Nanobody recognition of a helical face on a DUF3861 domain protein

The target is a DUF3861 domain-containing protein from Acidobacteriaceae. The binder, a nanobody of 114 residues, covers a surface built mostly from target helices. One stretch runs from Phe30 to Arg35 and mixes greasy side chains (Phe30, Val31, Leu33) with Gly34 and the charged Arg35. Another presents Glu92, Ala95, Gln96 and Glu99. Asp28, Ala37 and Arg39 lie in loops, Lys48 in a helix, and Tyr2 in a strand. The site thus offers both nonpolar area and charge, much of it negative. The binding outcomes, like the structures, are computed from models of the complex; none is measured.

Target sequence: MYQYRITLEGLGALEGSTAVFETENHDDLFVVLGRMAGRLGLSEEETKSFGVGLKLFGEPILKHKDNALLQTMKPAFLEFMKTMKEQIIAQEKAAQEAEAAK

Starting nanobody: QVQLVESGGGLVQAGGSLRLSCAASGSISNFYAIGWYRQAPGKQRELVAAIYKGFPPAYADSVKGRFTLSRDNAKNTVYLQMNSLKPEDTAVYYCNVNYGGEYWGQGTQVTVSS

Co-folded model of the target and the binder:
Amino acid sequence: MYQYRITLEGLGALEGSTAVFETENHDDLFVVLGRMAGRLGLSEEETKSFGVGLKLFGEPILKHKDNALLQTMKPAFLEFMKTMKEQIIAQEKAAQEAEAAK
Amino acid sequence: QVQLVESGGGLVQAGGSLRLSCAASGSISNFYAIGWYRQAPGKQRELVAAIYKGFPPAYADSVKGRFTLSRDNAKNTVYLQMNSLKPEDTAVYYCNVNYGGEYWGQGTQVTVSS
């Protein structure tokens, strides 16, 4: 389990506002963001936002099997994760094969 | 398959310097993570320094300002420059890489005498 401290720091009109909390994940999120980069049709900043959000969103859904609200999302979440992983793995594999051919 | 070759460990007096090297068999510019972990006797393995793809180098608080992680993409080598060494830095240092899977070096001993 990797541990993280998440800091939300307000900018502009919200400057001075801060929320801090701690969370755990089985994944190294920095590695996850690197694997997603350039493979989802998102900008670099959008990839960071999406990847972190996805991992934080998914953990409670997978963990709390008795939570009725979270379980309404689980089938769609699992299908999305499967589709996304297949796309990332295919692009990763193509990149690795191109590197090996040099 | 990524192969890693570590070098540069040894015995040094407190206040001294060492440079660790980790040569990789693949292009290091494509790795999602490359860096160094260490493990002292009776302690858990801990991150020392890493370069994550798309991020500045990261350092453990205990080594910030003393250690510098760098890379030479042409040689596919990552370096850990360790300055102002302390007895507390004594450990086995491991090169670690993520490139679709996680890969570890065999480890190199660093011993800092007081």
């Amino acid at each position: 389990m990797y541990q993280y401290r998440i800091t939300l720091e307000g900018l502009g009109a919200l400057e001075g506002s801060t929320a801090v909390f701690e969370t755990e994940n089985h994944d190294d999120l920095f590695v996850v963001l690197g694997r997603m980069a350039g493979r989802l049709g998102l900008s670099e900043e959008e990839t960071k936002s999406f990847g972190v959000g996805l991992k934080l969103f998914g953990e409670p859904i997978l963990k709390h099997k008795d939570n009725a609200l979270l379980q309404t999302m689980k089938p769609a979440f699992l299908e999305f994760m499967k589709t996304m992983k297949e796309q990332i793995i295919a692009q990763e594999k193509a990149a690795q094969e191109a590197e090996a051919a040099k | 398959q990524v192969q890693l070759v570590e070098s540069g460990g040894g015995l040094v007096q407190a206040g001294g310097s060492l440079r660790l090297s980790c040569a990789a068999s693949g292009s290091i510019s494509n790795f999602y993570a490359i860096g160094w972990y260490r493990q002292a006797p009776g302690k858990q393995r801990e991150l020392v320094a890493a370069i994550y793809k798309g991020f500045p180098p990261a350092y453990a608080d205990s080594v910030k300002g003393r250690f510098t992680l760098s890379r030479d993409n042409a040689k596919n080598t990552v370096y850990l420059q360790m300055n102002s060494l302390k007895p507390e830095d004594t450990a086995v240092y491991y090169c670690n890489v993520n490139y679709g899977g996680e890969y570890w070096g065999q480890g190199t001993q660093v011993t800092v005498s007081s």

Binder residues are numbered sequentially along this chain. In the starting model, CDR1 of the binder supplies Ser27, whose backbone hydrogen-bonds to target Glu99, Asn30, which also bonds to Glu99, and Tyr32, which lies against Val31, Gly34, Arg35 and Glu92 and hydrogen-bonds to Arg39 and Glu92. From CDR2, Tyr52 contacts Asp28, Phe30 and Val31, with a hydrogen bond to Asp28, while Phe55 covers Phe30, Leu33 and Lys48. From CDR3, Asn98 meets Val31 and Tyr99 meets Gln96.

The first design carries Y32R + G100K. It replaces the CDR1 tyrosine just described and a CDR3 glycine that only grazes target Glu92. The thing to know about Y32R + G100K is that it is predicted to weaken the interaction with the target, and the starting design remains the parent. Neither new side chain has a reliable modeled position. A likely reason is that arginine gives up the aromatic ring of Tyr32 and brings positive charge near target Arg35 and Arg39, though the two mutations are not separated.

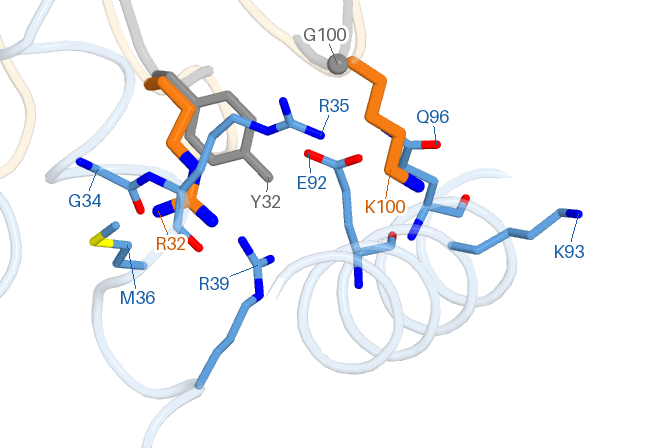
Y32R + G100K laid onto the parent's pose, with the old side chains in gray, the new ones in orange and target residues, including Arg35, Arg39 and Glu92, in blue. In every panel, a dashed line is a polar contact in that particular model; the discussion ignores those that don't recur across predictions.

Y99F + G100L changes two neighbors in CDR3. Tyr99 rests on target Gln96, and Gly100 makes its slight contact with Glu92. The predicted effect on target engagement is comparable to the parent, which is retained. Phe99 keeps the contact with Gln96, so the tyrosine hydroxyl appears dispensable here. Leu100 now lies against Glu92, a nonpolar side chain beside a charged one, while Asn30 loses its hydrogen bond to Glu99; these changes may roughly offset each other.

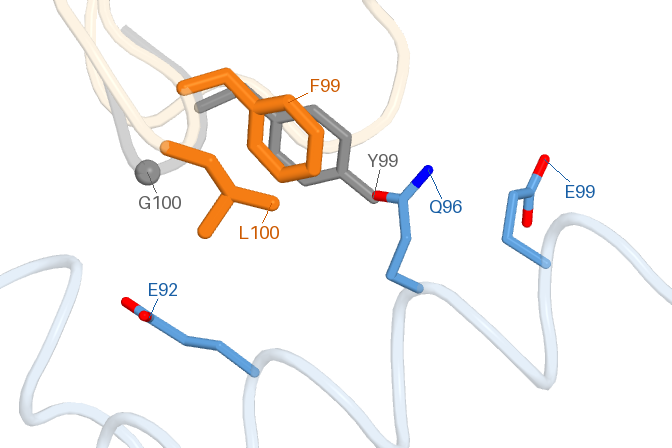
Y99F + G100L in CDR3, shown with target residues Glu92, Gln96 and Glu99.

G54Y + P57D alters CDR2. Gly54 has only a marginal contact with target Lys48, and Pro57 has no lasting contact with the target. For this binder, G54Y + P57D is predicted to help binding, by a large margin, and the design becomes the new parent. Tyr54 settles against target Gly34 and Ala37, while Asp57 still touches nothing on the target. Elsewhere, framework Tyr37 gains a hydrogen bond to Tyr2, Tyr32 loses Val31, and Phe55 loses Lys48. The added aromatic surface of Tyr54 is a plausible source of the gain, but the contribution of P57D is not isolated.

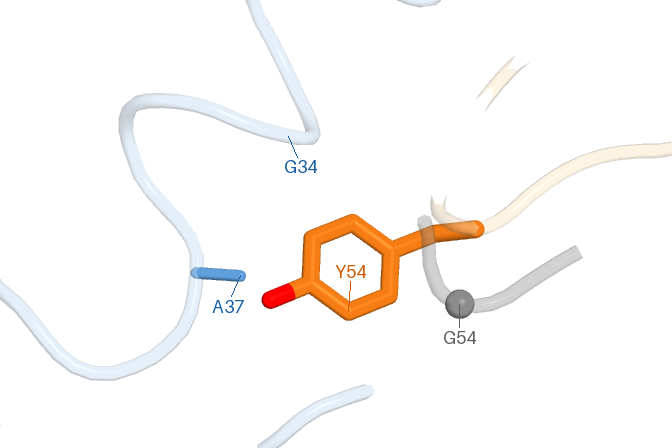
G54Y in CDR2, shown with target residues Gly34 and Ala37.

F55Q + G100F works on CDR2 and CDR3 together. In the parent, Phe55 covers target Phe30 and Leu33, and Gly100 lightly meets Arg35 and Glu92. A quick pass on F55Q + G100F: it is predicted to hurt binding severely, and the parent stands. The model places neither new side chain dependably. Glutamine is polar where Phe55 met two nonpolar residues, which may explain part of the loss; the share due to Phe100 is unknown.

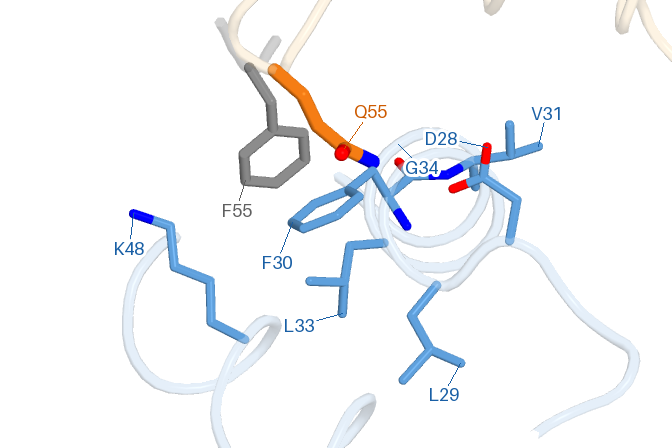
F55Q laid onto the parent's pose, shown with target residues including Phe30, Leu33 and Lys48.

F55M + Y99K keeps a nonpolar side chain at position 55 but puts a charged one at 99, where Tyr99 lies against target Gln96. Computationally, the binder carrying F55M + Y99K is predicted to bind far less favorably than the parent, which is kept. Met55 still reaches Phe30 and Leu33, and the backbone of Lys99 hydrogen-bonds to Gln96. The contacts therefore do not account for the size of the loss. Methionine lacks the aromatic ring of phenylalanine, which may matter, but the pair leaves the cause open.

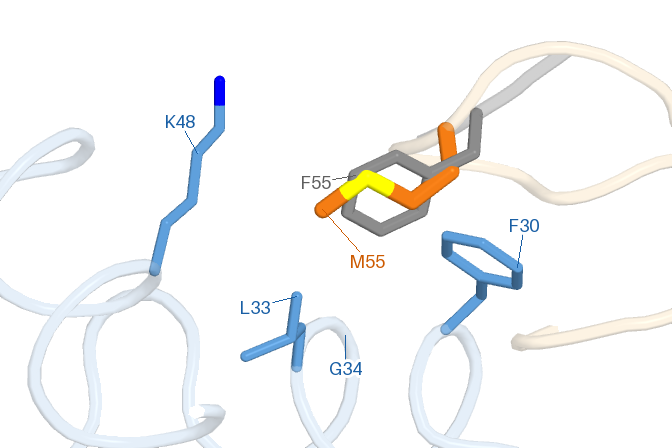
F55M in CDR2, shown with target residues Phe30, Leu33, Gly34 and Lys48.

Y32Q + F55S shortens two aromatic positions at once. Tyr32 contacts target Gly34, Arg35 and Glu92 and hydrogen-bonds to Arg39 and Glu92; Phe55 covers Phe30 and Leu33. The thing to know about Y32Q + F55S is that it is predicted to weaken the interaction with the target drastically, so the parent is unchanged. No trustworthy placement emerges for Gln32 or Ser55. Both replacements are polar and lack a ring, so lost aromatic surface is a reasonable inference.

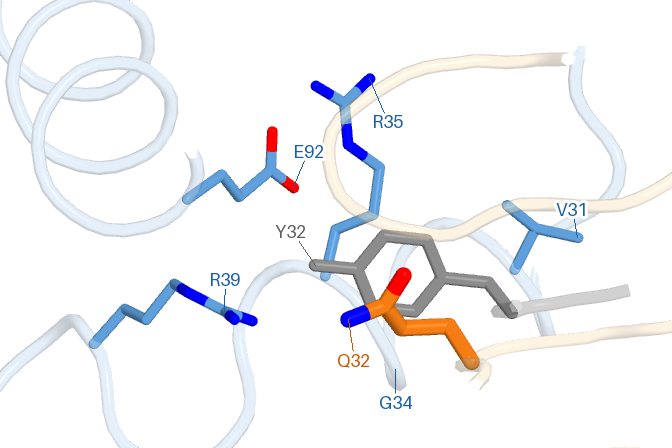
Y32Q in CDR1, shown with target residues Val31, Gly34, Arg35, Arg39 and Glu92.

Y32R + Y52L combines the CDR1 position with a CDR2 tyrosine that hydrogen-bonds to target Asp28 and also lies against Asp28, Phe30 and Val31. Its predicted target engagement is greatly reduced relative to the parent, which stays in place. The positions of Arg32 and Leu52 are both uncertain. Leucine cannot make a side-chain hydrogen bond to Asp28, and arginine again adds positive charge near Arg35 and Arg39; either could contribute.

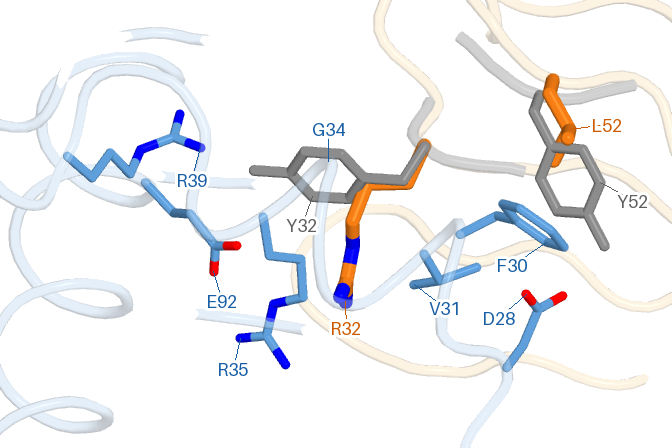
Y32R + Y52L laid onto the parent's pose, shown with target residues including Asp28, Phe30, Arg35 and Glu92.

Y32Q + G100H pairs glutamine at the Tyr32 position with a larger, polar ring in place of Gly100, which has only light contact with target Arg35 and Glu92. For this binder, Y32Q + G100H is predicted to hinder binding, again by a wide margin, and the parent is retained. The model is unsure of both side chains. Glutamine can still hydrogen-bond but has no aromatic face, a possible weakness beside Gly34 and Arg35; His100 may also share the blame.

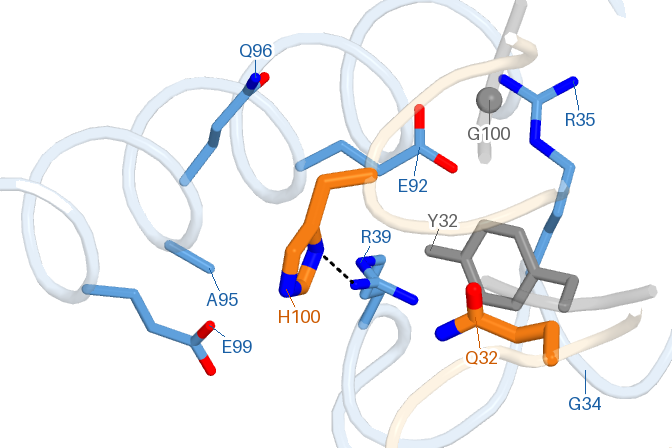
Y32Q + G100H, shown with target residues including Arg35, Arg39, Glu92 and Gln96.

F55L is a single mutation, exchanging the phenylalanine over target Phe30 and Leu33 for a smaller nonpolar residue. A quick pass on F55L: it is predicted to hurt binding badly, and the parent is kept. Leu55 has no well-defined modeled position. Because nothing else changes, the loss belongs to this substitution. Leucine is greasy but not aromatic, which suggests that hydrophobicity alone does not replace the ring.

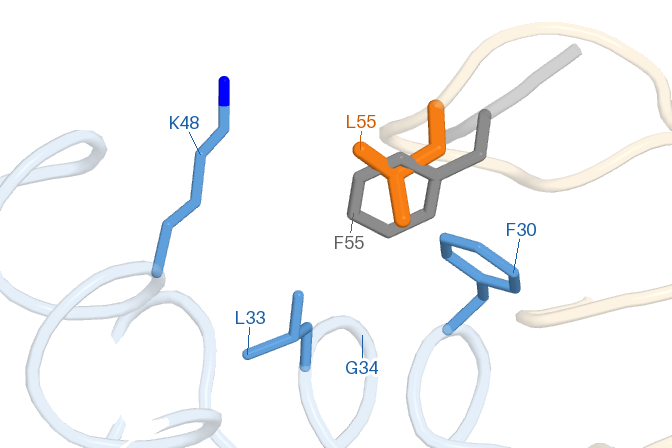
F55L as a single mutation, shown with target residues Phe30, Leu33, Gly34 and Lys48.

Y52W, also single, swaps one aromatic residue for another where Tyr52 contacts target Asp28, Phe30 and Val31 and hydrogen-bonds to Asp28. Computationally, the binder carrying Y52W is predicted to bind far less favorably than the parent, which remains. Trp52 is not placed with confidence. Tryptophan is bulkier and lacks the tyrosine hydroxyl, so a poor fit, a lost polar contact, or both may be responsible.

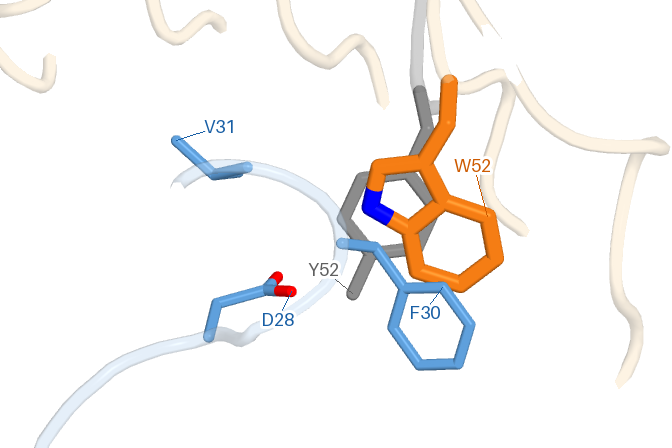
Y52W in CDR2, shown with target residues Asp28, Phe30 and Val31.

F55L + Y99F joins the leucine substitution to the removal of a hydroxyl at Tyr99, the residue resting on target Gln96. The thing to know about F55L + Y99F is that it is predicted to weaken the interaction with the target strongly; the parent holds its place. Neither Leu55 nor Phe99 is modeled reliably. F55L alone has a similarly large predicted cost, so it may be enough to explain this one, and Phe99 offers no visible rescue.

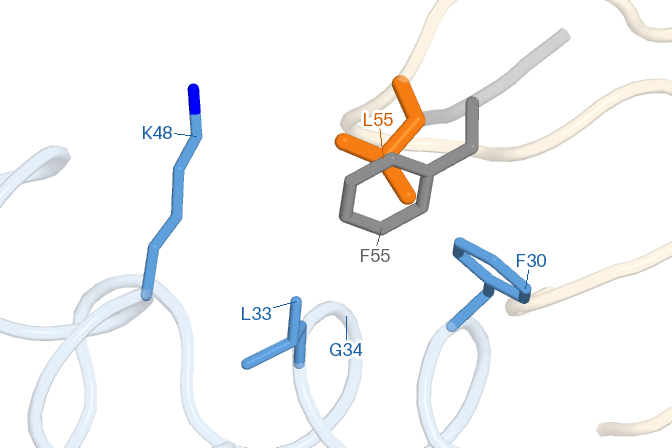
F55L as it appears in the F55L + Y99F design, shown with target residues Phe30, Leu33, Gly34 and Lys48.

Y99M changes only that CDR3 tyrosine, replacing the ring over target Gln96 with a flexible, nonpolar chain. Its predicted target engagement is improved relative to the parent, by a clear margin, and this design becomes the new parent. The backbone of Met99 now hydrogen-bonds to Gln96, while Tyr52 loses its contact with Val31. The new bond may help, but Lys99 made the same kind of bond in a much weaker design, so it is no guarantee of improvement.

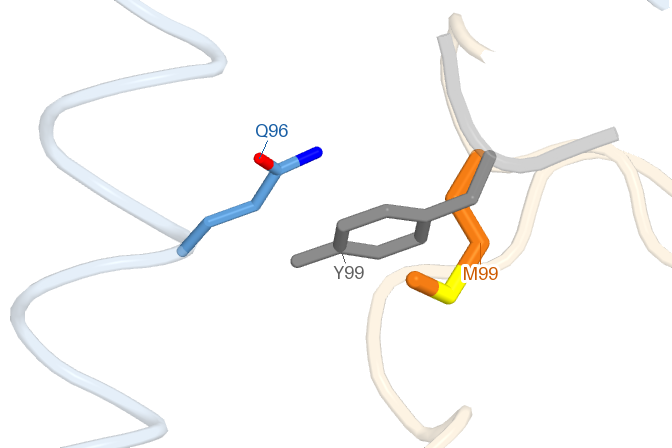
Y99M in CDR3, shown with target residue Gln96.

S29E + N30I alters adjacent CDR1 residues. Ser29 hydrogen-bonds to target Glu99, and the side chain of Asn30 hydrogen-bonds to the backbone of Ala95. For this binder, S29E + N30I is predicted to be binding-neutral, and the parent is carried on. Glu29 sits close to Glu99, where like charges should repel. Ile30 lies against Ala95 and Glu99, and this nonpolar contact may compensate, though the pair does not show each effect separately.

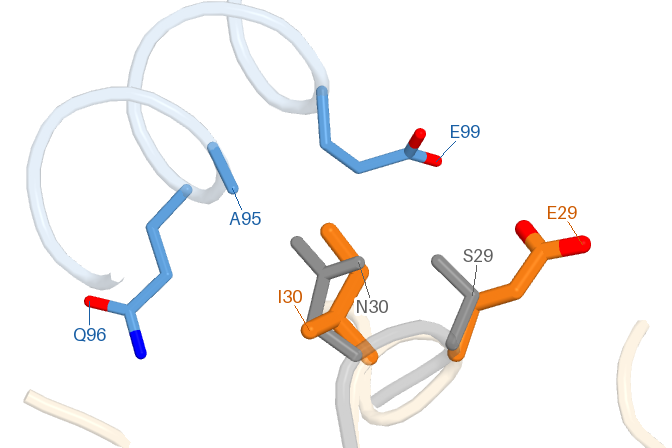
S29E + N30I in CDR1, shown with target residues Ala95, Gln96 and Glu99.

F55V trims the phenylalanine over target Phe30 and Leu33 to a short, branched side chain. A quick pass on F55V: it is predicted to hurt binding heavily, and the parent is unchanged. Val55 retains Phe30 but loses Leu33. Tyr52 regains Val31, and Tyr54 reaches Leu33 and the backbone of Glu44, yet these additions do not restore the prediction. The smaller, non-aromatic side chain probably covers too little of the nonpolar patch.

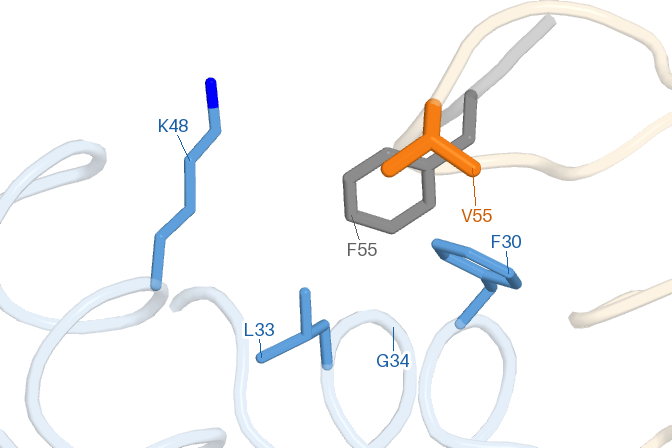
F55V in CDR2, shown with target residues Phe30, Leu33, Gly34 and Lys48.

Y32I + F55L replaces two aromatic residues with aliphatic ones. In the current parent, Tyr32 again contacts target Val31 as well as Gly34, Arg35 and Glu92, and hydrogen-bonds to Arg39 and Glu92; Phe55 covers Phe30 and Leu33. Computationally, the binder carrying Y32I + F55L is predicted to bind far less favorably than the parent, which is kept. Both new side chains lack a dependable position. Isoleucine cannot supply the side-chain hydrogen bonds of Tyr32, but F55L is costly by itself, so the effect of Y32I stays unresolved.

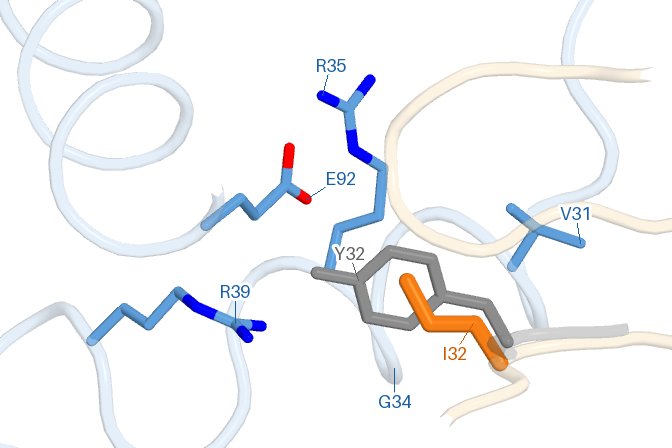
Y32I in CDR1, shown with target residues Val31, Gly34, Arg35, Arg39 and Glu92.

S29A + G101L removes the CDR1 hydroxyl that hydrogen-bonds to target Glu99 and enlarges a CDR3 glycine that has no stable target contact. The thing to know about S29A + G101L is that it is predicted to strengthen the interaction with the target, by a clear margin, and it replaces the parent. Ala29 now lies against Glu99, Leu101 still has no lasting contact, and the backbone bond from Met99 to Gln96 disappears. These contacts do not explain the gain, and neither mutation can be credited alone.

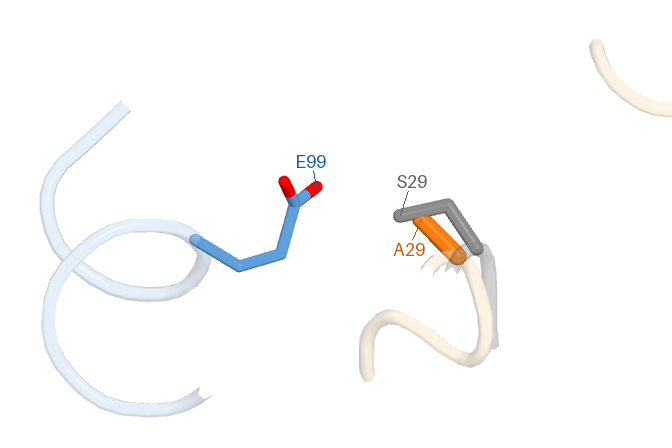
S29A in CDR1, shown with target residue Glu99.

This is the best design overall, carrying S29A, G54Y, P57D, Y99M and G101L, and its predicted binding is far better than that of the starting nanobody.

Final nanobody: QVQLVESGGGLVQAGGSLRLSCAASGSIANFYAIGWYRQAPGKQRELVAAIYKYFPDAYADSVKGRFTLSRDNAKNTVYLQMNSLKPEDTAVYYCNVNMGLEYWGQGTQVTVSS

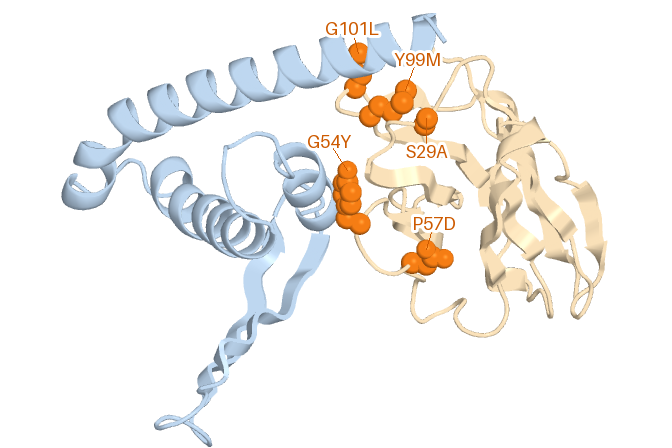
The whole final complex, with the target in pale blue, the binder in pale orange and the side chains that differ from the start as orange spheres.

What this target wants from a binder, as far as the predictions show, is an aromatic core with selective polar contacts. They favor phenylalanine at binder position 55, over target Phe30 and Leu33: leucine and valine each fail alone, and glutamine, serine and methionine fail in combinations. Tyrosine at 52 suits the mixed surface of Asp28 and Phe30; even tryptophan is predicted to be costly. Tyrosine at 32 is best kept for its contacts with Arg35, Arg39 and Glu92, although its replacements were always paired with other changes. Tyrosine at 54 is favored against Gly34 and Ala37, with the caveat that it arrived with P57D. Position 99 is more tolerant: methionine is favored, and phenylalanine is neutral alongside G100L. Near Glu99, a small residue at 29 is a sensible choice, while added negative charge has no demonstrated benefit. No substitution at Gly100 came with a predicted gain, though none was tested alone. The predictions advise against trading the central aromatics for merely greasy or polar side chains, and against judging a design by its contact pattern alone.